# Designing an antibody Fv against a polyhydroxyalkanoic acid system family protein

The target is a polyhydroxyalkanoic acid system family protein from a Xanthomonadales bacterium.

Target sequence: MSSILIIHQHNCSKNEACQRAEHMLDDIANDYNLKIEHDGDGQIYFSGSGIQGEVEINHEEIHISASLGFLMLAFKPIISDKIKNKLEEIF

Starting Fv: VH: QVKLVESGGGVVQPGRSLRLSCEASGFTVSKYLMHWVRQAPGKGLEWVAVITGREGNTYYADSVKGRFTISRDNSKNTVFMQMDSLRAEDTAVYYCHRFSGQFGKANDYWGQGTLVTVSS VL: DIQMTQSPSTLSASVGDRVTITCRASQSIFFNLAWYQQKAGKAPKLLIYKASKLQSGVPSRFSGSGSETDFTLTISSLQPDDVATYYCQQYQPPPRTFGQGTKVEIK

A model of the two together, with the target as the first chain:
Amino acid sequence: MSSILIIHQHNCSKNEACQRAEHMLDDIANDYNLKIEHDGDGQIYFSGSGIQGEVEINHEEIHISASLGFLMLAFKPIISDKIKNKLEEIF
Amino acid sequence: QVKLVESGGGVVQPGRSLRLSCEASGFTVSKYLMHWVRQAPGKGLEWVAVITGREGNTYYADSVKGRFTISRDNSKNTVFMQMDSLRAEDTAVYYCHRFSGQFGKANDYWGQGTLVTVSS
Amino acid sequence: DIQMTQSPSTLSASVGDRVTITCRASQSIFFNLAWYQQKAGKAPKLLIYKASKLQSGVPSRFSGSGSETDFTLTISSLQPDDVATYYCQQYQPPPRTFGQGTKVEIK
């Protein structure tokens, strides 16, 4: 099994960071047909064929962790780079 | 202050139904994953069901799929579990549980539990 | 469903002993593992979250380690107050699952 862990700093309020992260996740979910589920302020789960994970937002950072199934292993660098690039764009 | 209070447990015969309630205070149930966890006498903890916050999606343990239904009433800030076709192996204390474990902080809240006994 | 295999089922040790309990997941759960302590007649109490983070108010003799599939709870010096049953729980996106439990006793 392969995993992605990304930690990104932000200078927004927690509420603003959550709004921006939700927008980013909506875009990614549409592109990859992922299901998004929320658990209180700042915790978001995503899942789809061959990928699952979570986004955690606190007052200073965004943490993204994703587990890739066997069929998605070859896409790990692409997925990781795409997430990092999106975070740079929105934060 | 966060508080969870379960009710609706009792003694019933196999094949009958019960409805459990979990009344929450100190937070809005529709924002959080809300779980039912059970423990048969002298046995370990078993996760049973969840209803997700904003989306209202439901997930169940294989042992209860098709027989139990989790739901909620946001106006009463209450989570329910309808338990149909009850079996002896459903005998347990049923806990309402809210949990999140993030980097830097965890929230862990349990109710007092409500006992369900299924016997002839 | 992700299965959690906890070992040992029962553990007997002396006061002051180092105690180790293991938990193995059937697939990667990253760091999304919690450890609970449960004493007879009470609801479980959270000890560790994110595999290694100590919950507020929990004695520092408790520690957790591991990631992905293999996790360990350690009690560095067993105390009489630690007699309890311990459970691991994976908390990936639902469904969630508990380990079978480890009963810790004092000799």

Every structure here is computed, and every verdict on binding comes from a predicted score for the interface, not from a measurement.

## Round 1

Q: What happens with H:Gly101Ile, in CDR-H3? (H: and L: mark the binder's heavy and light chains, each numbered sequentially; unprefixed residues are the target's.)

A: Predicted affinity is far higher, and this design becomes the template, the basis for further substitutions. The glycine only grazes Glu56, whereas the isoleucine hydrogen-bonds to Gln43 through its backbone. Elsewhere, H:Lys31 gains a salt bridge with Asp41, H:Thr52 meets Glu37 and H:Gln102 bonds to the Asp39 backbone, while H:Phe103 leaves His63. Replacing a flexible glycine may settle the loop into a better position.

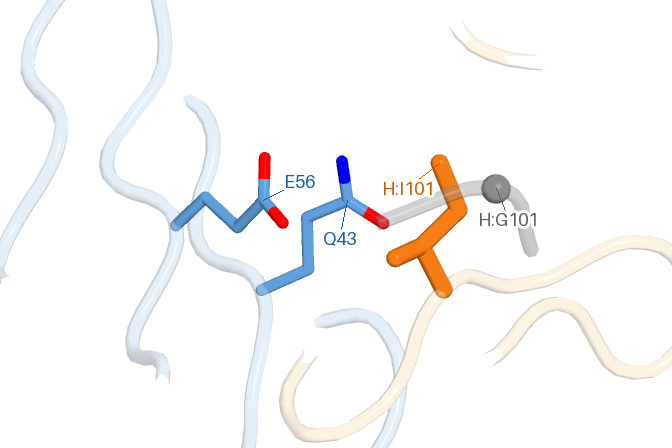
H:Gly101Ile near Gln43 and Glu56, with the old binder laid onto the new pose, the old side chain gray, the new one orange and target residues blue. Here and below, any dashes link polar atoms that lie close in one sampled model; the description keeps to bonds found in a majority of the models.

## Round 2

Q: How does H:Leu33Phe, which puts an aromatic ring in CDR-H1, compare?

A: It is predicted to bind more tightly and is carried forward. Phenylalanine keeps leucine's backbone hydrogen bond to Asp39 and its packing against Asp39 and Tyr45, and also reaches Glu37 and His38. The broader side chain seems to cover this target strand better. New backbone-to-backbone bonds also join H:Gly53 to His38 and H:Phe103 to Ile57.

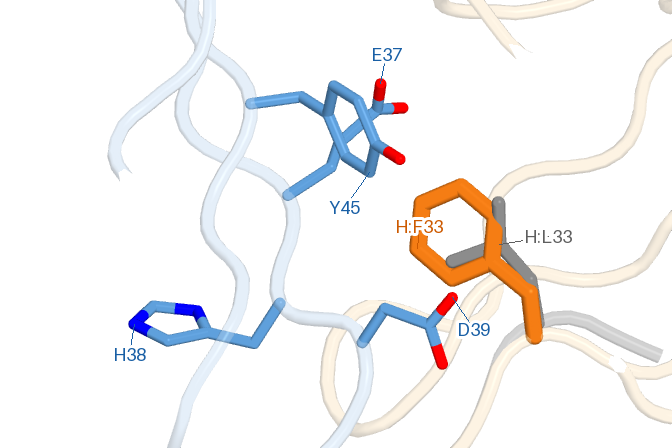
H:Leu33Phe with target residues Glu37, His38, Asp39 and Tyr45.

## Round 3

Q: L:Asn32Leu trades a polar CDR-L1 side chain for a nonpolar one of similar size. What follows?

A: The design is superior by the score and becomes the template. A hydrogen bond to Glu54 gives way to packing against the same residue. H:Ile101 now rests against Gln43 and Glu56, and L:Phe30 exchanges Ala66 for Ile4, although L:Arg96 loses a salt bridge with Asp39. Glutamate has a hydrocarbon stem as well as a charged tip, so better packing plausibly outweighs the lost polar contacts.

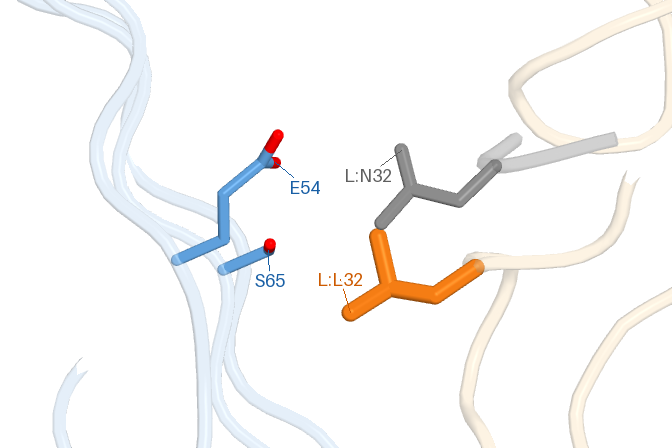
L:Asn32Leu beside target Glu54 and Ser65.

## Round 4

Q: What does a ring do in CDR-H3, with H:Ile101Phe?

A: Predicted affinity is lower, so isoleucine stays. Phenylalanine preserves the hydrogen bond and packing with Gln43 but gives up Glu56. The backbone bond between H:Phe103 and Ile57 also disappears, as does the packing of L:Leu32 on Glu54. The ring probably fits less well than the compact, branched isoleucine and disturbs its neighbors.

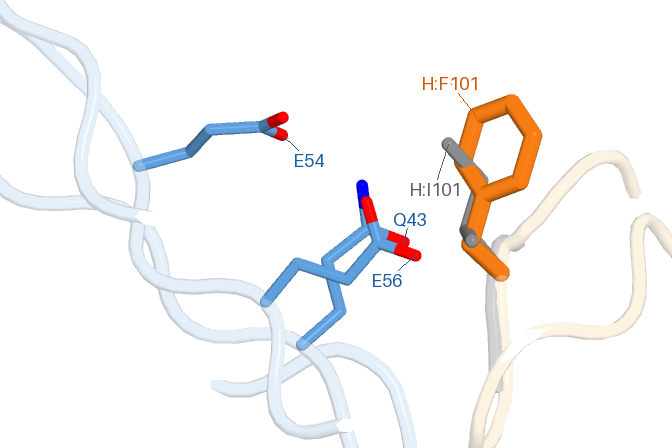
H:Ile101Phe with target Gln43, Glu54 and Glu56.

## Round 5

Q: L:Phe31Tyr adds a hydroxyl group in CDR-L1. How does it fare?

A: The score is about the same, and the template keeps phenylalanine. Either ring lies against Leu5 and Ser65, and the hydroxyl finds no evident partner. Elsewhere, H:Gly104 gains a backbone hydrogen bond to Asn58 while L:Phe30 loses Ile4.

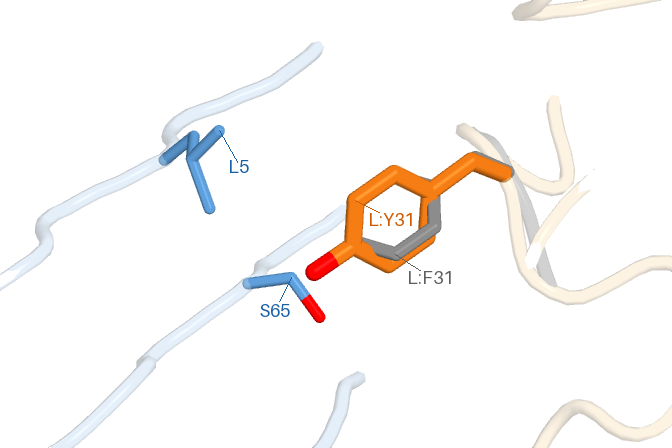
L:Phe31Tyr beside target Leu5 and Ser65.

## Round 6

Q: What comes of replacing a CDR-L3 proline through L:Pro93Tyr?

A: Predicted affinity is essentially unchanged, and proline stays. Proline touches Tyr45, Ser47 and Gln52, while tyrosine keeps Ser47 and Gln52 only. The larger residue finds no new partner, and losing Tyr45 here carries no clear net cost.

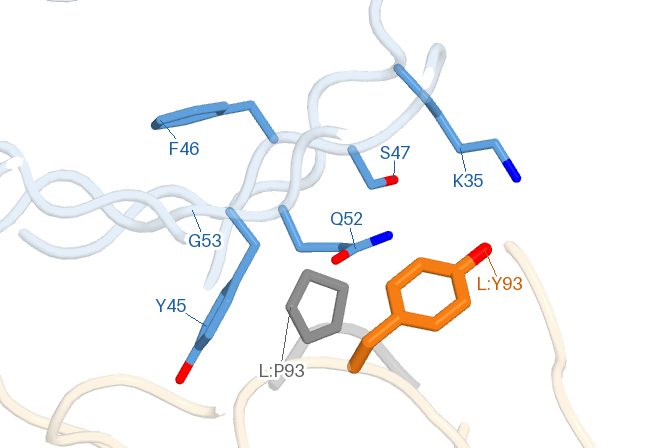
L:Pro93Tyr among target residues including Tyr45, Ser47 and Gln52.

## Round 7

Q: H:Arg54Asn removes a positive charge from CDR-H2. What is the effect?

A: The variant is predicted to bind about as tightly as the template, which is retained. Arginine forms a salt bridge with Glu22 and both bonds to and lies against His38, whereas asparagine merely brushes His38. The contacts do not explain why this loss costs so little, though exposed salt bridges often contribute little because water competes for both charges.

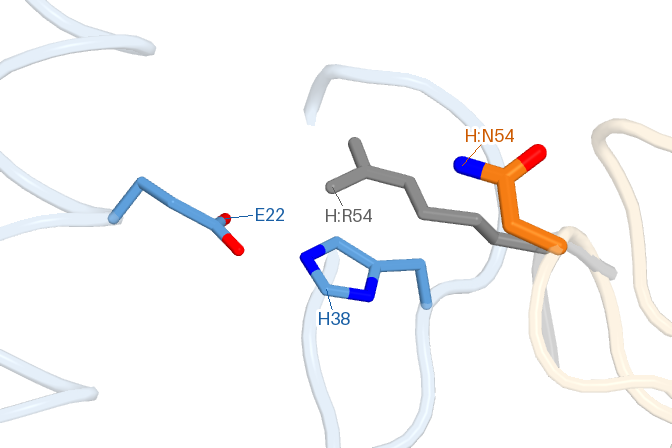
H:Arg54Asn with target Glu22 and His38.

## Round 8

Q: What about H:Gly53Val, next door in CDR-H2?

A: It is predicted to bind more weakly and is set aside. Glycine makes a backbone-to-backbone hydrogen bond with His38, which valine replaces with packing. H:Glu55 also loses its packing on His38 and its bond to that residue's backbone. A side chain here probably holds the loop away from the target strand.

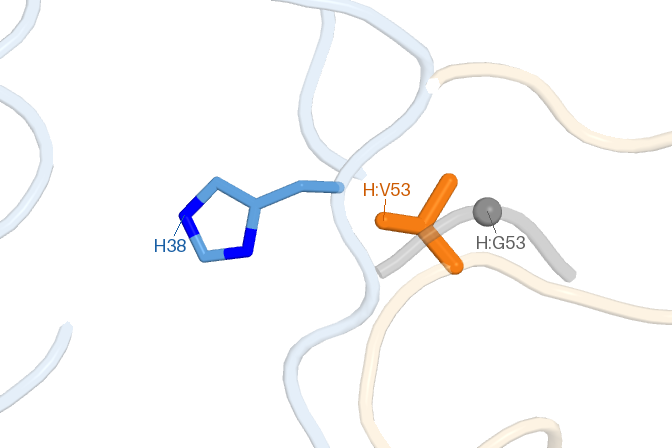
H:Gly53Val beside target His38.

## Round 9

Q: How does the design respond when H:Gln102Ala shortens a CDR-H3 side chain?

A: It is inferior by the score, so glutamine remains. Glutamine hydrogen-bonds to the backbone of Asp39, Asp41 and Gly42 and lies against Gly40; alanine simply rests on Gly42. H:Phe103 and H:Gly104 pick up backbone bonds around Asn58 and His59, apparently too little to compensate. An amide likely suits this glycine-rich target loop because its backbone is so accessible.

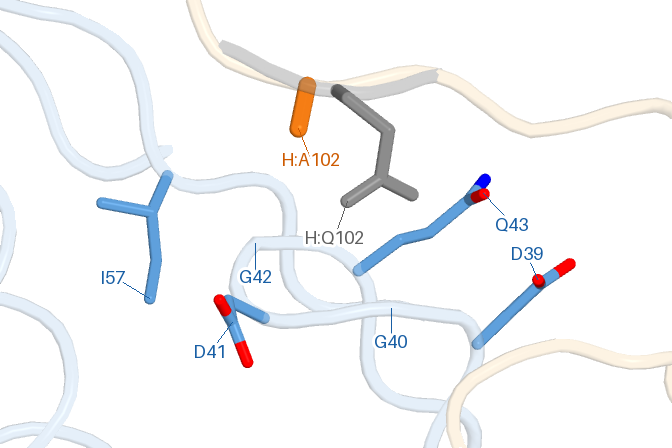
H:Gln102Ala with target residues Asp39 through Gln43 and Ile57.

## Round 10

Q: Where does L:Gln27His, in CDR-L1, leave the design?

A: It is level with the template by the score and is not adopted. Glutamine makes only glancing contact with Gln52, and histidine has no consistent partner on the target. This position seems too peripheral for the exchange to matter.

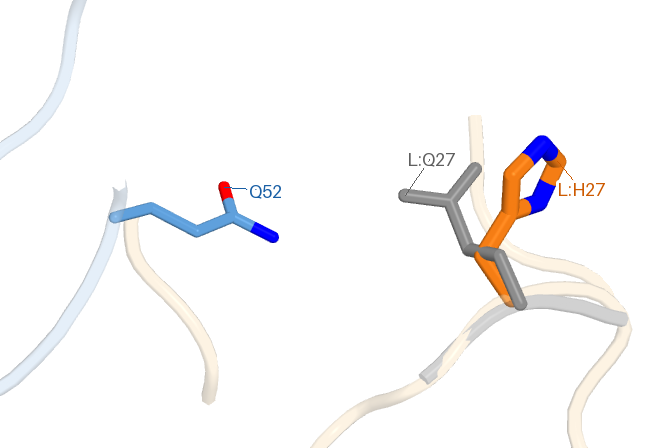
L:Gln27His with target Gln52.

## Round 11

Q: H:Gly104Ile places isoleucine at another CDR-H3 glycine. What results?

A: Predicted affinity is far lower, and glycine is kept. Glycine skims Ile57 and Asn58. Isoleucine packs against Asn58, but H:Ile101 loses Glu56, and H:Gln102 loses both Gly40 and its bond to the Asp39 backbone. The loop may need glycine's small size or flexibility here to place those neighbors. As comparison with round 1 shows, one kind of substitution can have opposite effects within a single loop.

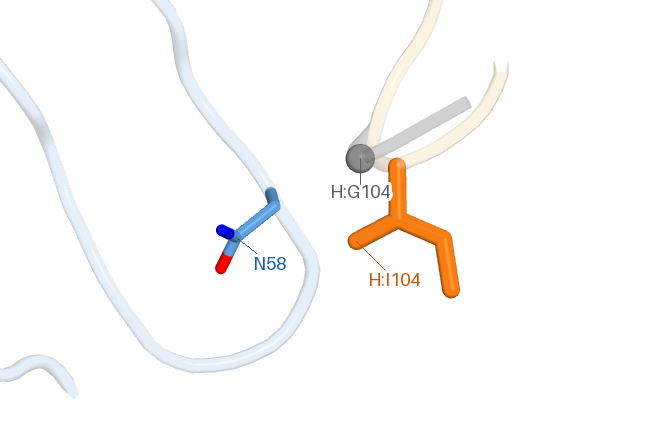
H:Gly104Ile beside target Asn58.

## Round 12

Q: What happens when L:Leu32Phe enlarges the CDR-L1 leucine?

A: Predicted binding hardly moves, so leucine stays. The ring still meets Glu54 and adds the target's Gly53, while L:Gln92 gains Tyr45. However, L:Phe30 loses Ile4 and Leu5, and L:Phe31 also loses Leu5. The gains and losses appear to cancel.

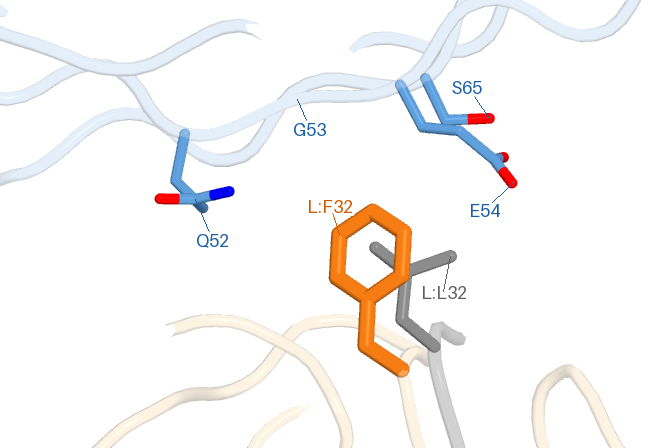
L:Leu32Phe with target Gln52, Gly53, Glu54 and Ser65.

## Round 13

Q: How does an aromatic residue fare in CDR-H2, with H:Gly53Phe?

A: This design is predicted to bind far more weakly and is dropped. The ring lies against His38, but glycine's backbone bond to it is gone. H:Glu55 stops packing on His38, and the losses extend to the H:Lys31 salt bridge with Asp41 and the H:Gln102 bond to Gly42. Bulk here seems to unsettle the other heavy-chain loops too.

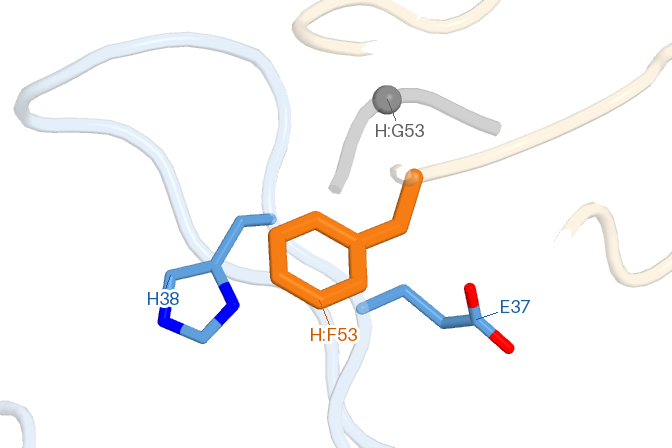
H:Gly53Phe with target Glu37 and His38.

## Round 14

Q: What does the aliphatic substitution H:Gly53Leu do at the same position?

A: It is far inferior by the score, and the template keeps glycine. Packing again replaces the backbone bond to His38. H:Thr52 gains a hydrogen bond to Glu37, but H:Arg54 stops packing on His38, and H:Glu55 loses its Glu37 packing and its bond to the His38 backbone. Together, valine, phenylalanine and leucine suggest that close backbone approach matters here, with the larger side chains costing more.

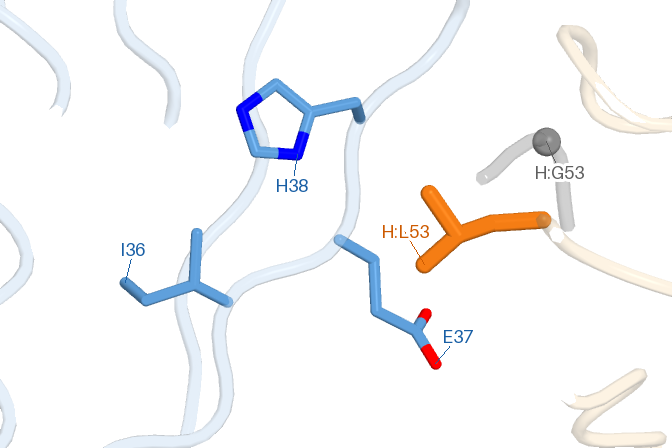
H:Gly53Leu with target Ile36, Glu37 and His38.

## Round 15

Q: L:Gln92Asn shortens a CDR-L3 amide side chain by one carbon. How does it compare?

A: Predicted affinity is similar, and the template is unchanged. Glutamine rests on Gln52 and hydrogen-bonds to Ser67, while asparagine scarcely reaches Gln52 and loses the bond. Those contacts appear to contribute little.

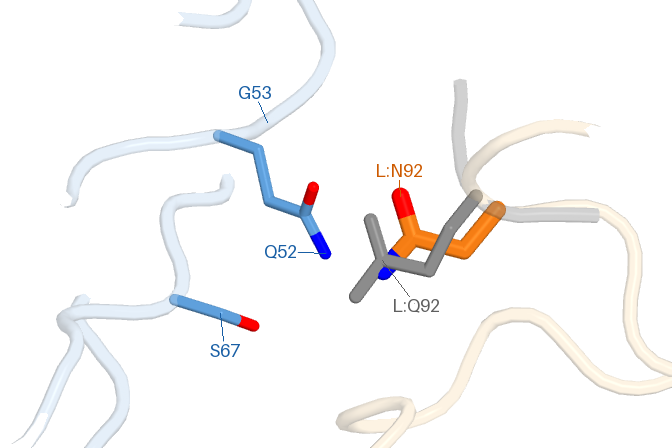
L:Gln92Asn with target Gln52, Gly53 and Ser67.

## Round 16

Q: What follows from H:Lys31Arg, an exchange of basic residues in CDR-H1?

A: The two are comparable by the score, so lysine stays. Both make the backbone-to-backbone bond with Gly40 and the salt bridge with Asp41. Either positive side chain seems able to fill this role.

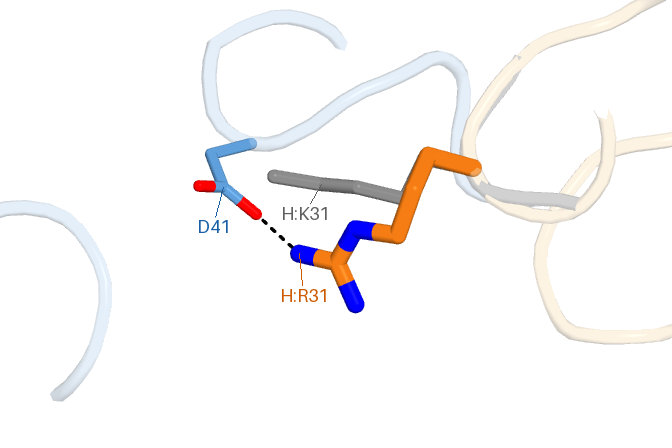
H:Lys31Arg beside target Asp41.

## Round 17

Q: How does L:Pro93Leu, a branched side chain in CDR-L3, perform?

A: It is predicted to bind about equally well, and proline is retained. Leucine keeps Gln52 but loses Tyr45 and Ser47. Taken with the tyrosine variant, this suggests a tolerant position.

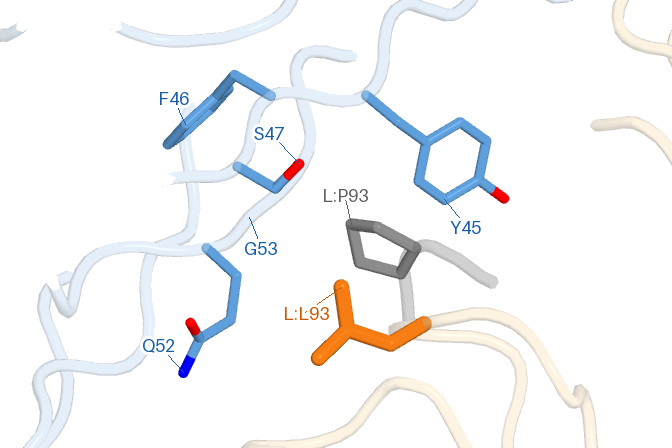
L:Pro93Leu among target residues including Tyr45, Ser47 and Gln52.

## What the predictions favor

The best design overall carries H:Leu33Phe/H:Gly101Ile/L:Asn32Leu, and its predicted affinity is far higher than that of the starting Fv.

Final Fv: VH: QVKLVESGGGVVQPGRSLRLSCEASGFTVSKYFMHWVRQAPGKGLEWVAVITGREGNTYYADSVKGRFTISRDNSKNTVFMQMDSLRAEDTAVYYCHRFSIQFGKANDYWGQGTLVTVSS VL: DIQMTQSPSTLSASVGDRVTITCRASQSIFFLLAWYQQKAGKAPKLLIYKASKLQSGVPSRFSGSGSETDFTLTISSLQPDDVATYYCQQYQPPPRTFGQGTKVEIK

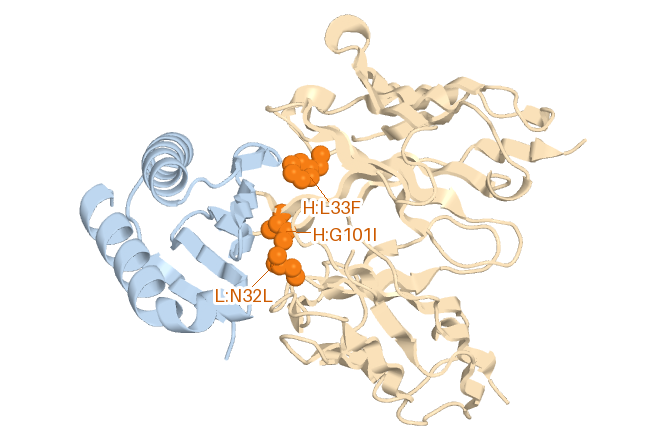
The whole final complex, with the target pale blue, the binder pale orange and the side chains that differ from the start as orange spheres.

The predictions favor a binder whose heavy chain closely follows the target from Glu37 to Gln43, much of it through backbone hydrogen bonds. They prefer an aromatic ring at H:Phe33 to span Glu37 to Asp39 and Tyr45, a branched aliphatic residue at H:Ile101 against Gln43 and Glu56, and an amide at H:Gln102 to bond with the target loop's backbone. Opposite Asp41, H:Lys31 and arginine serve equally. On the light chain, nonpolar packing against Glu54 is favored at L:Leu32, where phenylalanine does about as well.

The substitutions tried at H:Arg54, L:Gln27, L:Phe31, L:Gln92 and L:Pro93 make little predicted difference, even when contacts vanish. The changes to avoid are a ring in place of H:Ile101, truncation of H:Gln102, and bulky side chains in place of H:Gly53 or H:Gly104, where added packing comes at the expense of hydrogen bonds to the target's backbone.